Mutating a minibinder against a DUF2267 domain-containing protein, step by step

The target is a DUF2267 domain-containing protein from Hyphomicrobiales, and the binder is a minibinder of 82 residues.

Target sequence: MAQLRMFAEEAPPPPAATVDPERVRRKLAAFLAEVRESGAQGLSLERRRLIETVVPQMTRWLPKDEAERTRKAFSEALAA

Starting binder sequence: MSEEEEFEEVKRIGEEMLNKFQEAIKGKSKKEMIKEAKKSFLEMLKVIEEKRDELSPSARRLLKLILLEQSMFILKSILASQ

Computed backbone of the complex, before any changes:
Amino acid sequence: MAQLRMFAEEAPPPPAATVDPERVRRKLAAFLAEVRESGAQGLSLERRRLIETVVPQMTRWLPKDEAERTRKAFSEALAA
Amino acid sequence: MSEEEEFEEVKRIGEEMLNKFQEAIKGKSKKEMIKEAKKSFLEMLKVIEEKRDELSPSARRLLKLILLEQSMFILKSILASQ
Repeated sequence: MAQLRMFAEEAPPPPAATVDPERVRRKLAAFLAEVRESGAQGLSLERRRLIETVVPQMTRWLPKDEAERTRKAFSEALAA
Repeated sequence: MSEEEEFEEVKRIGEEMLNKFQEAIKGKSKKEMIKEAKKSFLEMLKVIEEKRDELSPSARRLLKLILLEQSMFILKSILASQ
């Protein structure tokens, strides 16, 4: 009898199915590698704008702390 | 409209569509999420056509690239999940 544990946190139901965060991470890593290898000056204006738009969108599928770190890494890479 | 204003409009369109999609898939099964992703893709095609005369050629191309990058990636990621 588990009389001492009044409640495990009554967590909300598990999150519904979601976008696979590992695929999100792999794609973001590929974008970040591209920016680092090219430098901001090596990207066409169109490519830079695409990356600047889609990266924040993709990070919305990740846990908040990871999303923030990722956006910061991109900001730094684009500023270098 | 300036290039910067068009870029901001393109970003706004992408954000709006992502907001709608994320809301639509809350609480959905994988099968239902795939259906929502297909509906979102069709809506994206309609938005691109609706904006054709409102955006410069470069802004239209950027809008297509942004929406396609996101929609293809999202669908692949849903298909790979459990």

Every structure and every binding outcome described here is computed; none comes from an experiment.

The first variant carries one mutation, glutamate 4 to tyrosine, near the start of the binder's helix 1. Relative to the reference, meaning the best design so far, it is predicted to leave complex formation with the target unaffected. Glu4 forms a salt bridge with the target's Arg49, whereas Tyr4 has no steady contact. Tyrosine carries no charge to pair with arginine, yet losing the pair appears to cost little. The starting design remains the reference.

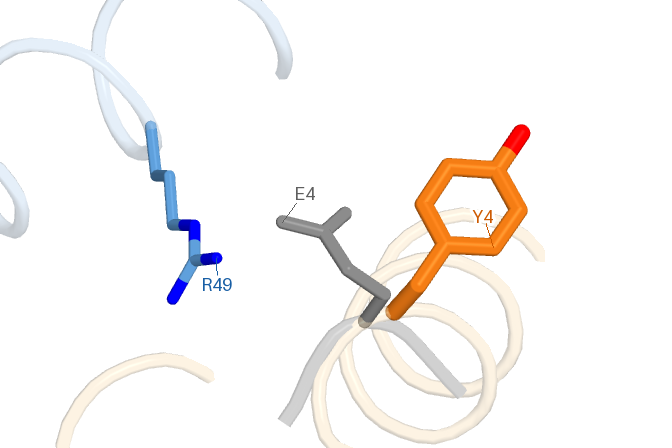
Glutamate 4 to tyrosine near the target's Arg49, with the old side chain in gray, the new one in orange and the target in blue. The close-ups each come from a single predicted structure, whose polar contacts are dashed; a bond that most other predictions lack is treated as absent in the text.

The next mutation is glutamate 9 to isoleucine, also in helix 1. The variant is predicted to bind the target more avidly than the reference. Neither Glu9 nor Ile9 has a steady contact with the target, so the contacts don't explain the gain. Isoleucine 9 is carried forward in the new reference.

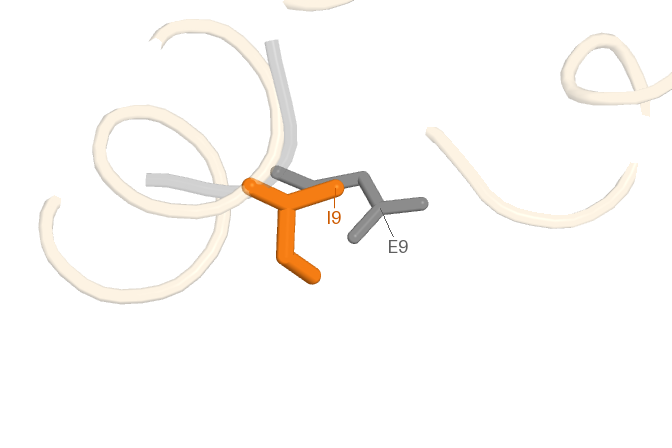
Glutamate 9 to isoleucine in helix 1, where no target residue is close enough to be drawn.

Serine 77 to asparagine changes a position late in helix 3. Against the target, this form is predicted to perform on a par with the reference. Ser77 packs against the target's Val19, and the longer Asn77 reaches Arg23 as well. Meanwhile the binder's Leu18, Phe21 and Ile25 lose their packing on Trp61. These changes may offset one another. The reference keeps serine here.

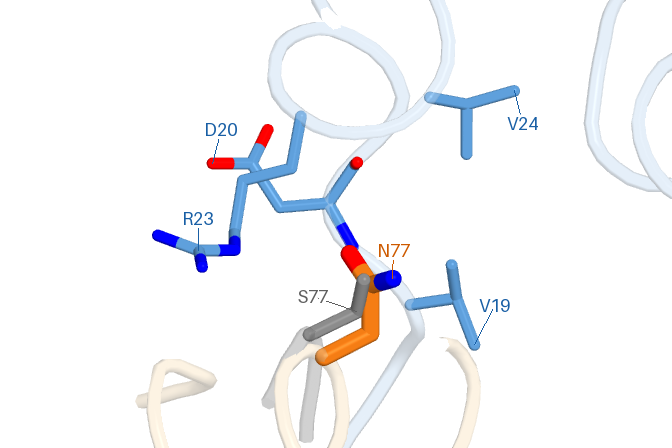
Serine 77 to asparagine, shown with the target's Val19, Asp20, Arg23 and Val24.

Two mutations in helix 3 come together in the next variant: glutamine 70 to arginine and phenylalanine 73 to methionine. With both in place, binding to the target is predicted to be far weaker than for the reference. In the reference, Gln70 hydrogen-bonds to Gln57, and Phe73 packs against Arg23, Val24, Lys27 and Met58. The variant's modelled pose is too uncertain to show what replaces these contacts. Arginine adds a positive charge and methionine lacks an aromatic ring; either could plausibly hurt, but the pair can't be separated. The reference is unchanged.

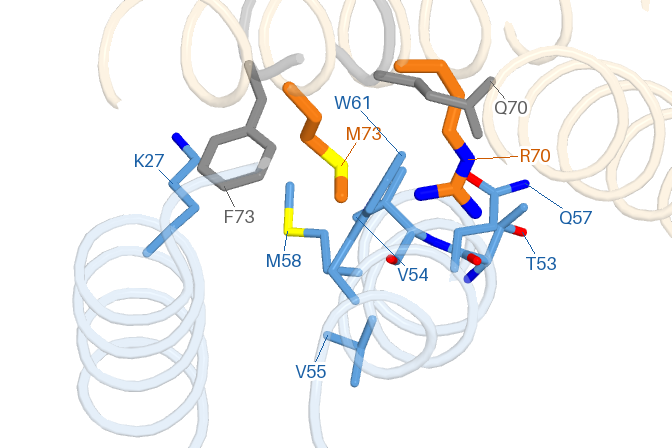
Glutamine 70 to arginine and phenylalanine 73 to methionine, laid onto the earlier design's pose, with target residues including Lys27, Gln57 and Met58.

Phenylalanine 7 to lysine is then paired with glutamine 22 to methionine, both in helix 1. When they are introduced into the reference, predicted binding to the target declines. Phe7 packs on Arg49; Lys7 instead places a second positive charge near that arginine, though it also forms a salt bridge with Glu52. Gln22 hydrogen-bonds to Arg60 and packs on Trp61, while Met22 only packs on the two. Repulsion between Lys7 and Arg49 may contribute, but neither mutation is tested alone. The reference stays as it was.

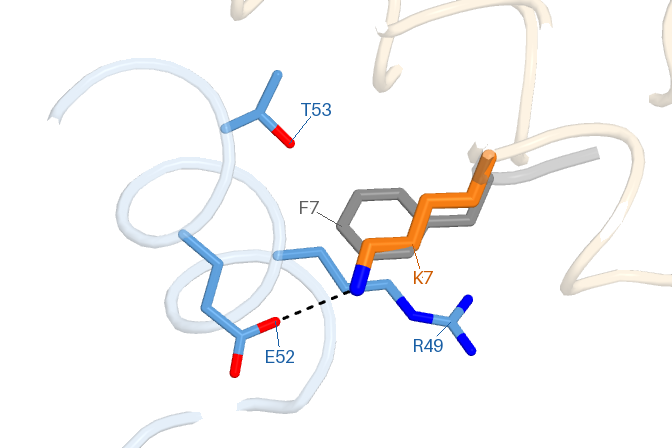
Phenylalanine 7 to lysine, shown with the target's Arg49, Glu52 and Thr53.

Position 22 changes again, glutamine to leucine, alongside serine 77 to asparagine. Relative to the reference, this pair is predicted to favor complex formation with the target. Leu22 gives up the hydrogen bonds to Arg60 but keeps its packing on Trp61, and Asn77 again touches both Val19 and Arg23. Since asparagine 77 alone makes no predicted difference, leucine 22 probably matters, either by itself or in combination; a nonpolar side chain suits the large aromatic surface of Trp61. Both mutations enter the new reference.

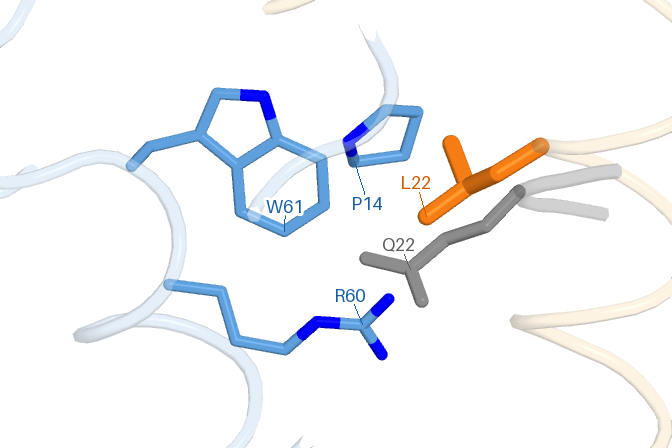
Glutamine 22 to leucine, shown with the target's Pro14, Arg60 and Trp61.

Two leucines of helix 1 now become charged: leucine 18 to arginine and leucine 22 to lysine. The variant is predicted to bind the target far less avidly than the reference. Leu18 packs on Gln57 and Leu22 on Trp61, but the variant's own pose is too uncertain to read. A likely reason is that two positive charges replace nonpolar side chains close to the target's Arg60. The reference keeps both leucines.

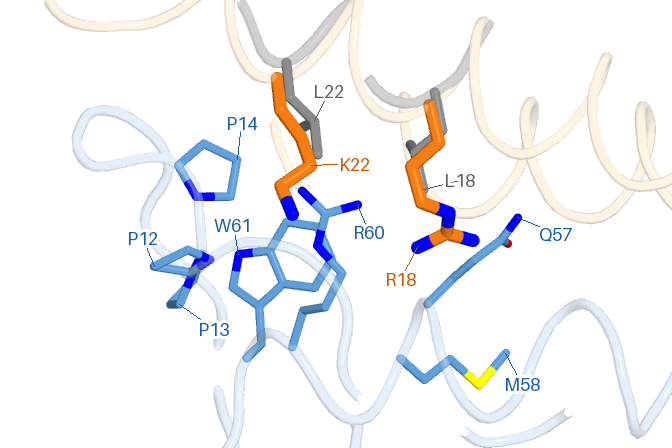
Leucine 18 to arginine and leucine 22 to lysine, laid onto the earlier design's pose, with target residues including Gln57, Arg60 and Trp61.

The next variant combines phenylalanine 7 to glutamate in helix 1 with leucine 62 to isoleucine in helix 3. Against the target, it is predicted to perform on a par with the reference. Glu7 still packs on Arg49 and adds a salt bridge to it, as opposite charges allow, while Glu4 loses its own. Leu62 packs on Arg49 and Leu50; Ile62 packs on Glu46 and Arg49. The modelled pose shifts, so these exchanges are hard to weigh separately. The reference is retained.

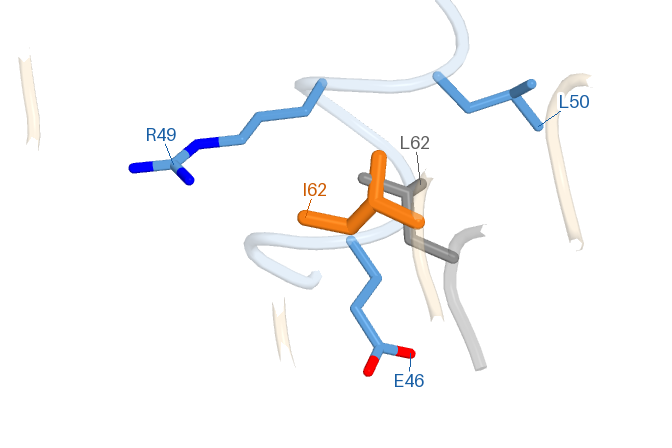
Leucine 62 to isoleucine, shown with the target's Glu46, Arg49 and Leu50.

Glycine 14 to serine in helix 1 is joined by methionine 33 to glutamine in helix 2. With the two in place, binding to the target is predicted to be stronger than for the reference. Gly14 makes only slight contact with Gln57, whereas Ser14 hydrogen-bonds to it. Met33 has no steady contact, and Gln33 packs on Ala17. Elsewhere, the side chain of Asn77 gains a hydrogen bond to the backbone of Asp20. The added polar contacts may help, though the two mutations' shares are unknown. Both are carried forward.

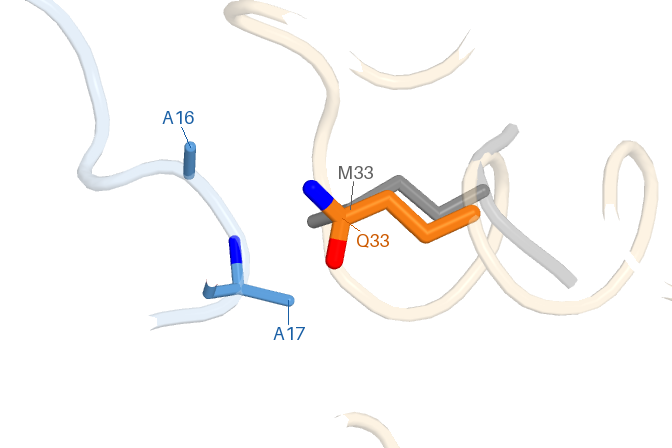
Methionine 33 to glutamine, shown with the target's Ala16 and Ala17.

Lysine 28 to methionine falls in the loop between helices 1 and 2. When it is introduced into the reference, predicted binding to the target holds steady. Lys28 lightly touches Pro15 and Ala16, and Met28 has no steady contact. With so little contact to lose, the result is unsurprising. Lysine stays in the reference.

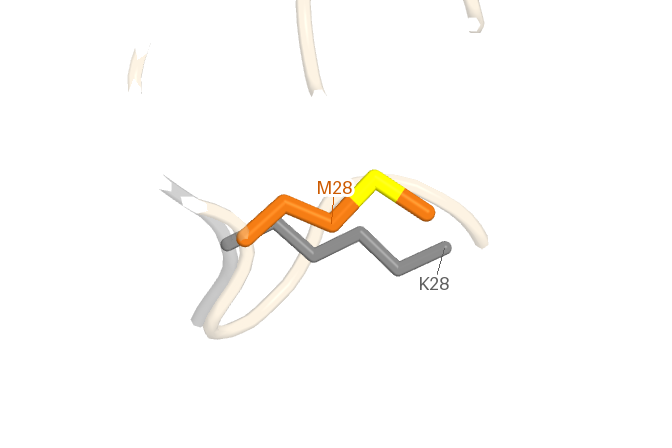
Lysine 28 to methionine, with the old binder laid onto the new pose and no target residue close enough to be drawn.

Glutamate 15 to tyrosine, in helix 1, is combined with arginine 61 to lysine, in helix 3. Relative to the reference, the pair is predicted to leave complex formation with the target unaffected. Glu15 touches Gln57 and Arg60 only lightly, while Tyr15 packs on Thr53 and Gln57. Lys61 keeps both the packing and the salt bridge that Arg61 makes with Glu46, as its positive charge permits. The reference does not change.

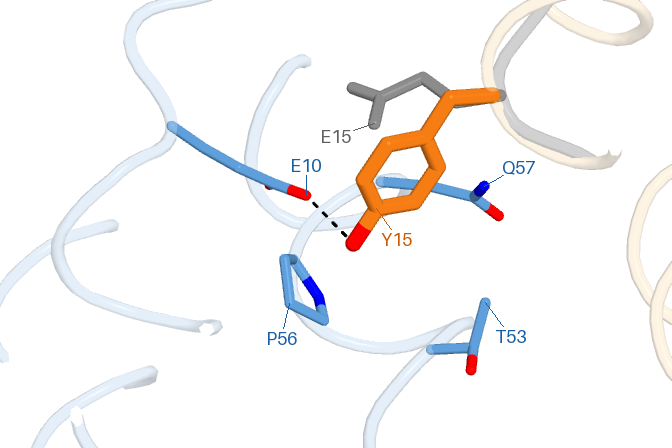
Glutamate 15 to tyrosine, with the old binder laid onto the new pose and target residues including Thr53 and Gln57.

Next comes glutamate 69 to tyrosine, in the middle of helix 3. The variant is predicted to bind the target far less avidly than the reference. Glu69 forms a salt bridge with Lys27 and packs on Phe31 and Val54. Tyr69 keeps the packing but, being uncharged, can't replace the salt bridge, which is the likeliest reason for the loss. The pose also shifts, and Asn77 loses its hydrogen bond to the backbone of Asp20. The reference keeps glutamate 69.

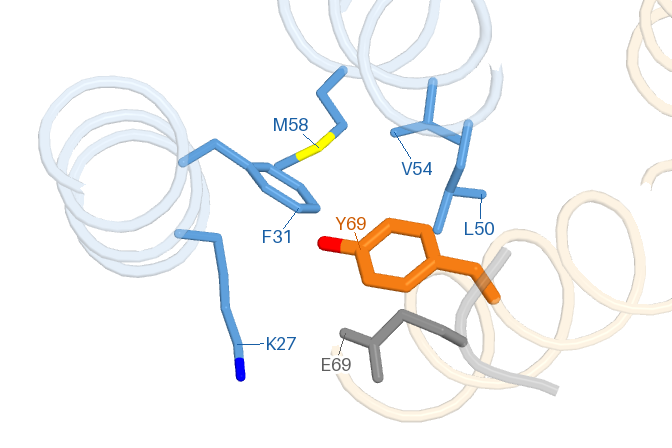
Glutamate 69 to tyrosine, shown with target residues including Lys27, Phe31 and Val54.

Phenylalanine 7 to serine is tested with isoleucine 78 to valine, near the end of helix 3. Against the target, this form is predicted to perform worse than the reference. Ser7 still packs on Arg49 but is much smaller than phenylalanine and offers less surface, a possible reason. Neither Ile78 nor Val78 has a steady target contact, though Phe73 loses its packing on Val19 and Lys27. The mutations are not separated, and the reference stands.

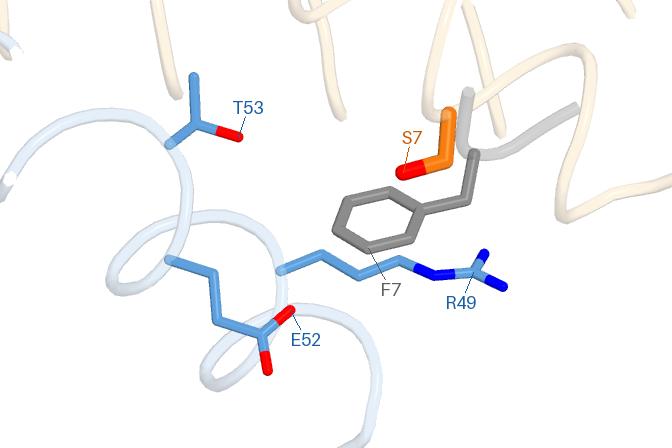
Phenylalanine 7 to serine, shown with the target's Arg49, Glu52 and Thr53.

Arginine 61 to tyrosine changes the start of helix 3. With it in place, binding to the target is predicted to be weaker than for the reference. Arg61 packs on Glu46 and forms a salt bridge with it; Tyr61 only packs. The missing positive charge probably accounts for at least part of the decline. Arginine remains in the reference.

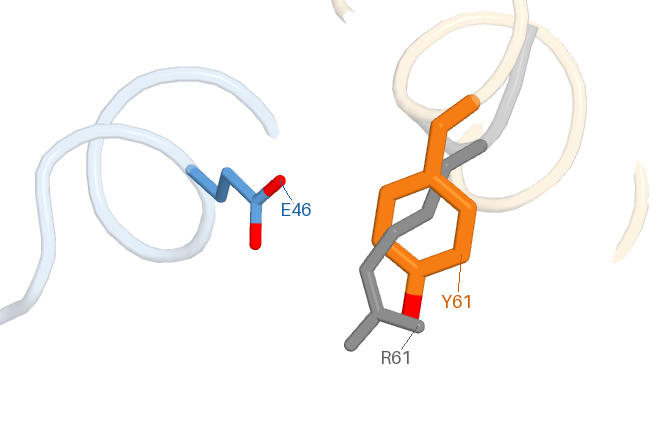
Arginine 61 to tyrosine, shown with the target's Glu46.

Glycine 27 to leucine lies in the loop after helix 1. When it is introduced into the reference, predicted binding to the target improves. Gly27 lightly touches Pro14, while Leu27 makes light contact with Pro14, Pro15 and Ala16. A larger nonpolar side chain plausibly suits this nonpolar stretch. Leucine 27 joins the new reference.

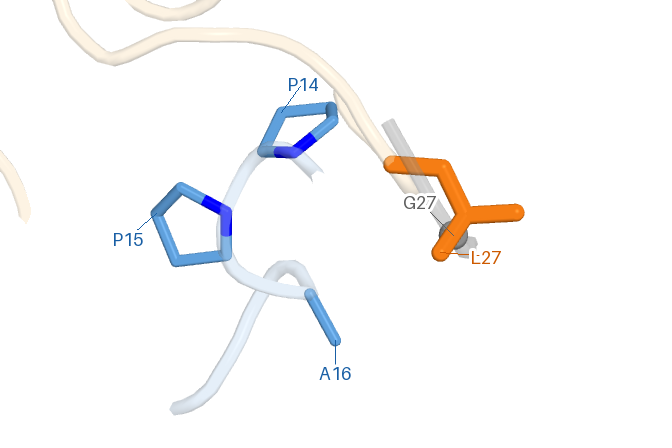
Glycine 27 to leucine, shown with the target's Pro14, Pro15 and Ala16.

Glutamine 33 to phenylalanine returns to helix 2. Relative to the reference, it is predicted to disfavor complex formation with the target. Gln33 lightly touches Pro15, Ala16 and Ala17, but Phe33 has no steady contact. The bulkier ring may simply not fit here. Glutamine is kept.

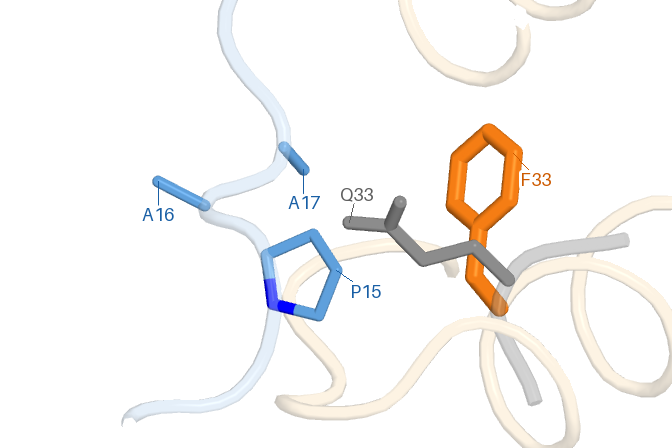
Glutamine 33 to phenylalanine, shown with the target's Pro15, Ala16 and Ala17.

Asparagine 77 to tyrosine revisits the end of helix 3. The variant is predicted to bind the target far less avidly than the reference. Tyr77 still packs on Val19 and Arg23, but its side chain hydrogen-bonds to the backbone of Arg23 and Val24 instead of Asp20. Gln70 also loses its packing on Val54 and Met58. Tyrosine's bulk may disturb the surrounding fit. The reference retains asparagine.

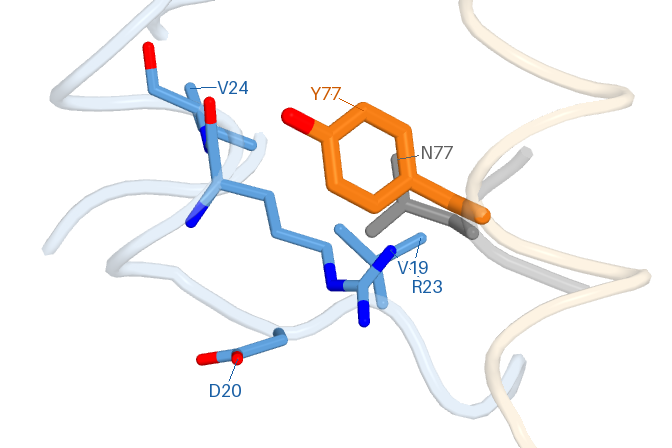
Asparagine 77 to tyrosine, with the old binder laid onto the new pose and the target's Val19, Asp20, Arg23 and Val24.

The same tyrosine 77 mutation is also paired with glutamate 15 to leucine. Against the target, this form is predicted to perform far worse than the reference. Leu15, being uncharged, loses the salt bridge between Glu15 and Arg60. Tyr77 packs on Arg23 and Lys27 and no longer bonds to Asp20. Because tyrosine 77 alone already gives a large predicted loss, the effect of leucine 15 can't be told. The reference is unchanged.

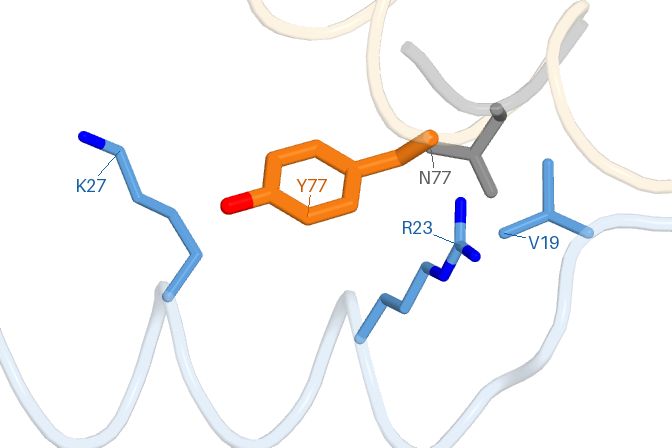
Asparagine 77 to tyrosine in the variant that also carries leucine 15, with the old binder laid onto the new pose and the target's Val19, Arg23 and Lys27.

The overall best design is therefore the one that gained leucine 27. It differs from the start by isoleucine 9, serine 14, leucine 22, leucine 27, glutamine 33 and asparagine 77, and is predicted to bind far more strongly than the starting design.

Best binder sequence: MSEEEEFEIVKRISEEMLNKFLEAIKLKSKKEQIKEAKKSFLEMLKVIEEKRDELSPSARRLLKLILLEQSMFILKNILASQ

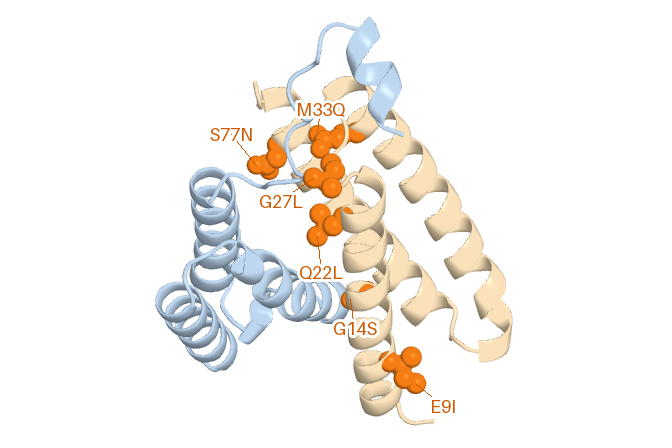
The whole complex, with the target in pale blue, the binder in pale orange and the side chains that differ from the start as orange spheres.

Taken together, the predictions favor a binder that meets this target mainly through helices 1 and 3. The clearest needs are for charge: a negative side chain at position 69 to pair with Lys27, and a positive one at position 61 for Glu46. Position 77 favors a compact polar residue, such as serine or asparagine, over tyrosine. Positions 18 and 22, beside Gln57, Arg60 and Trp61, appear to suit leucine, and placing positive charges at both is best avoided. Near Arg49, position 7 seems to accept phenylalanine or glutamate, while lysine and serine do worse in variants that also carry other mutations. Phenylalanine 73 has broad nonpolar contacts and is probably worth keeping, though it is tested only together with position 70. Around the target's Pro14 to Ala17, leucine 27 is favored over glycine, and glutamine 33 over phenylalanine. Not every contact counts equally: the salt bridge from Glu4 seems dispensable, while isoleucine 9 helps in the predictions without touching the target at all.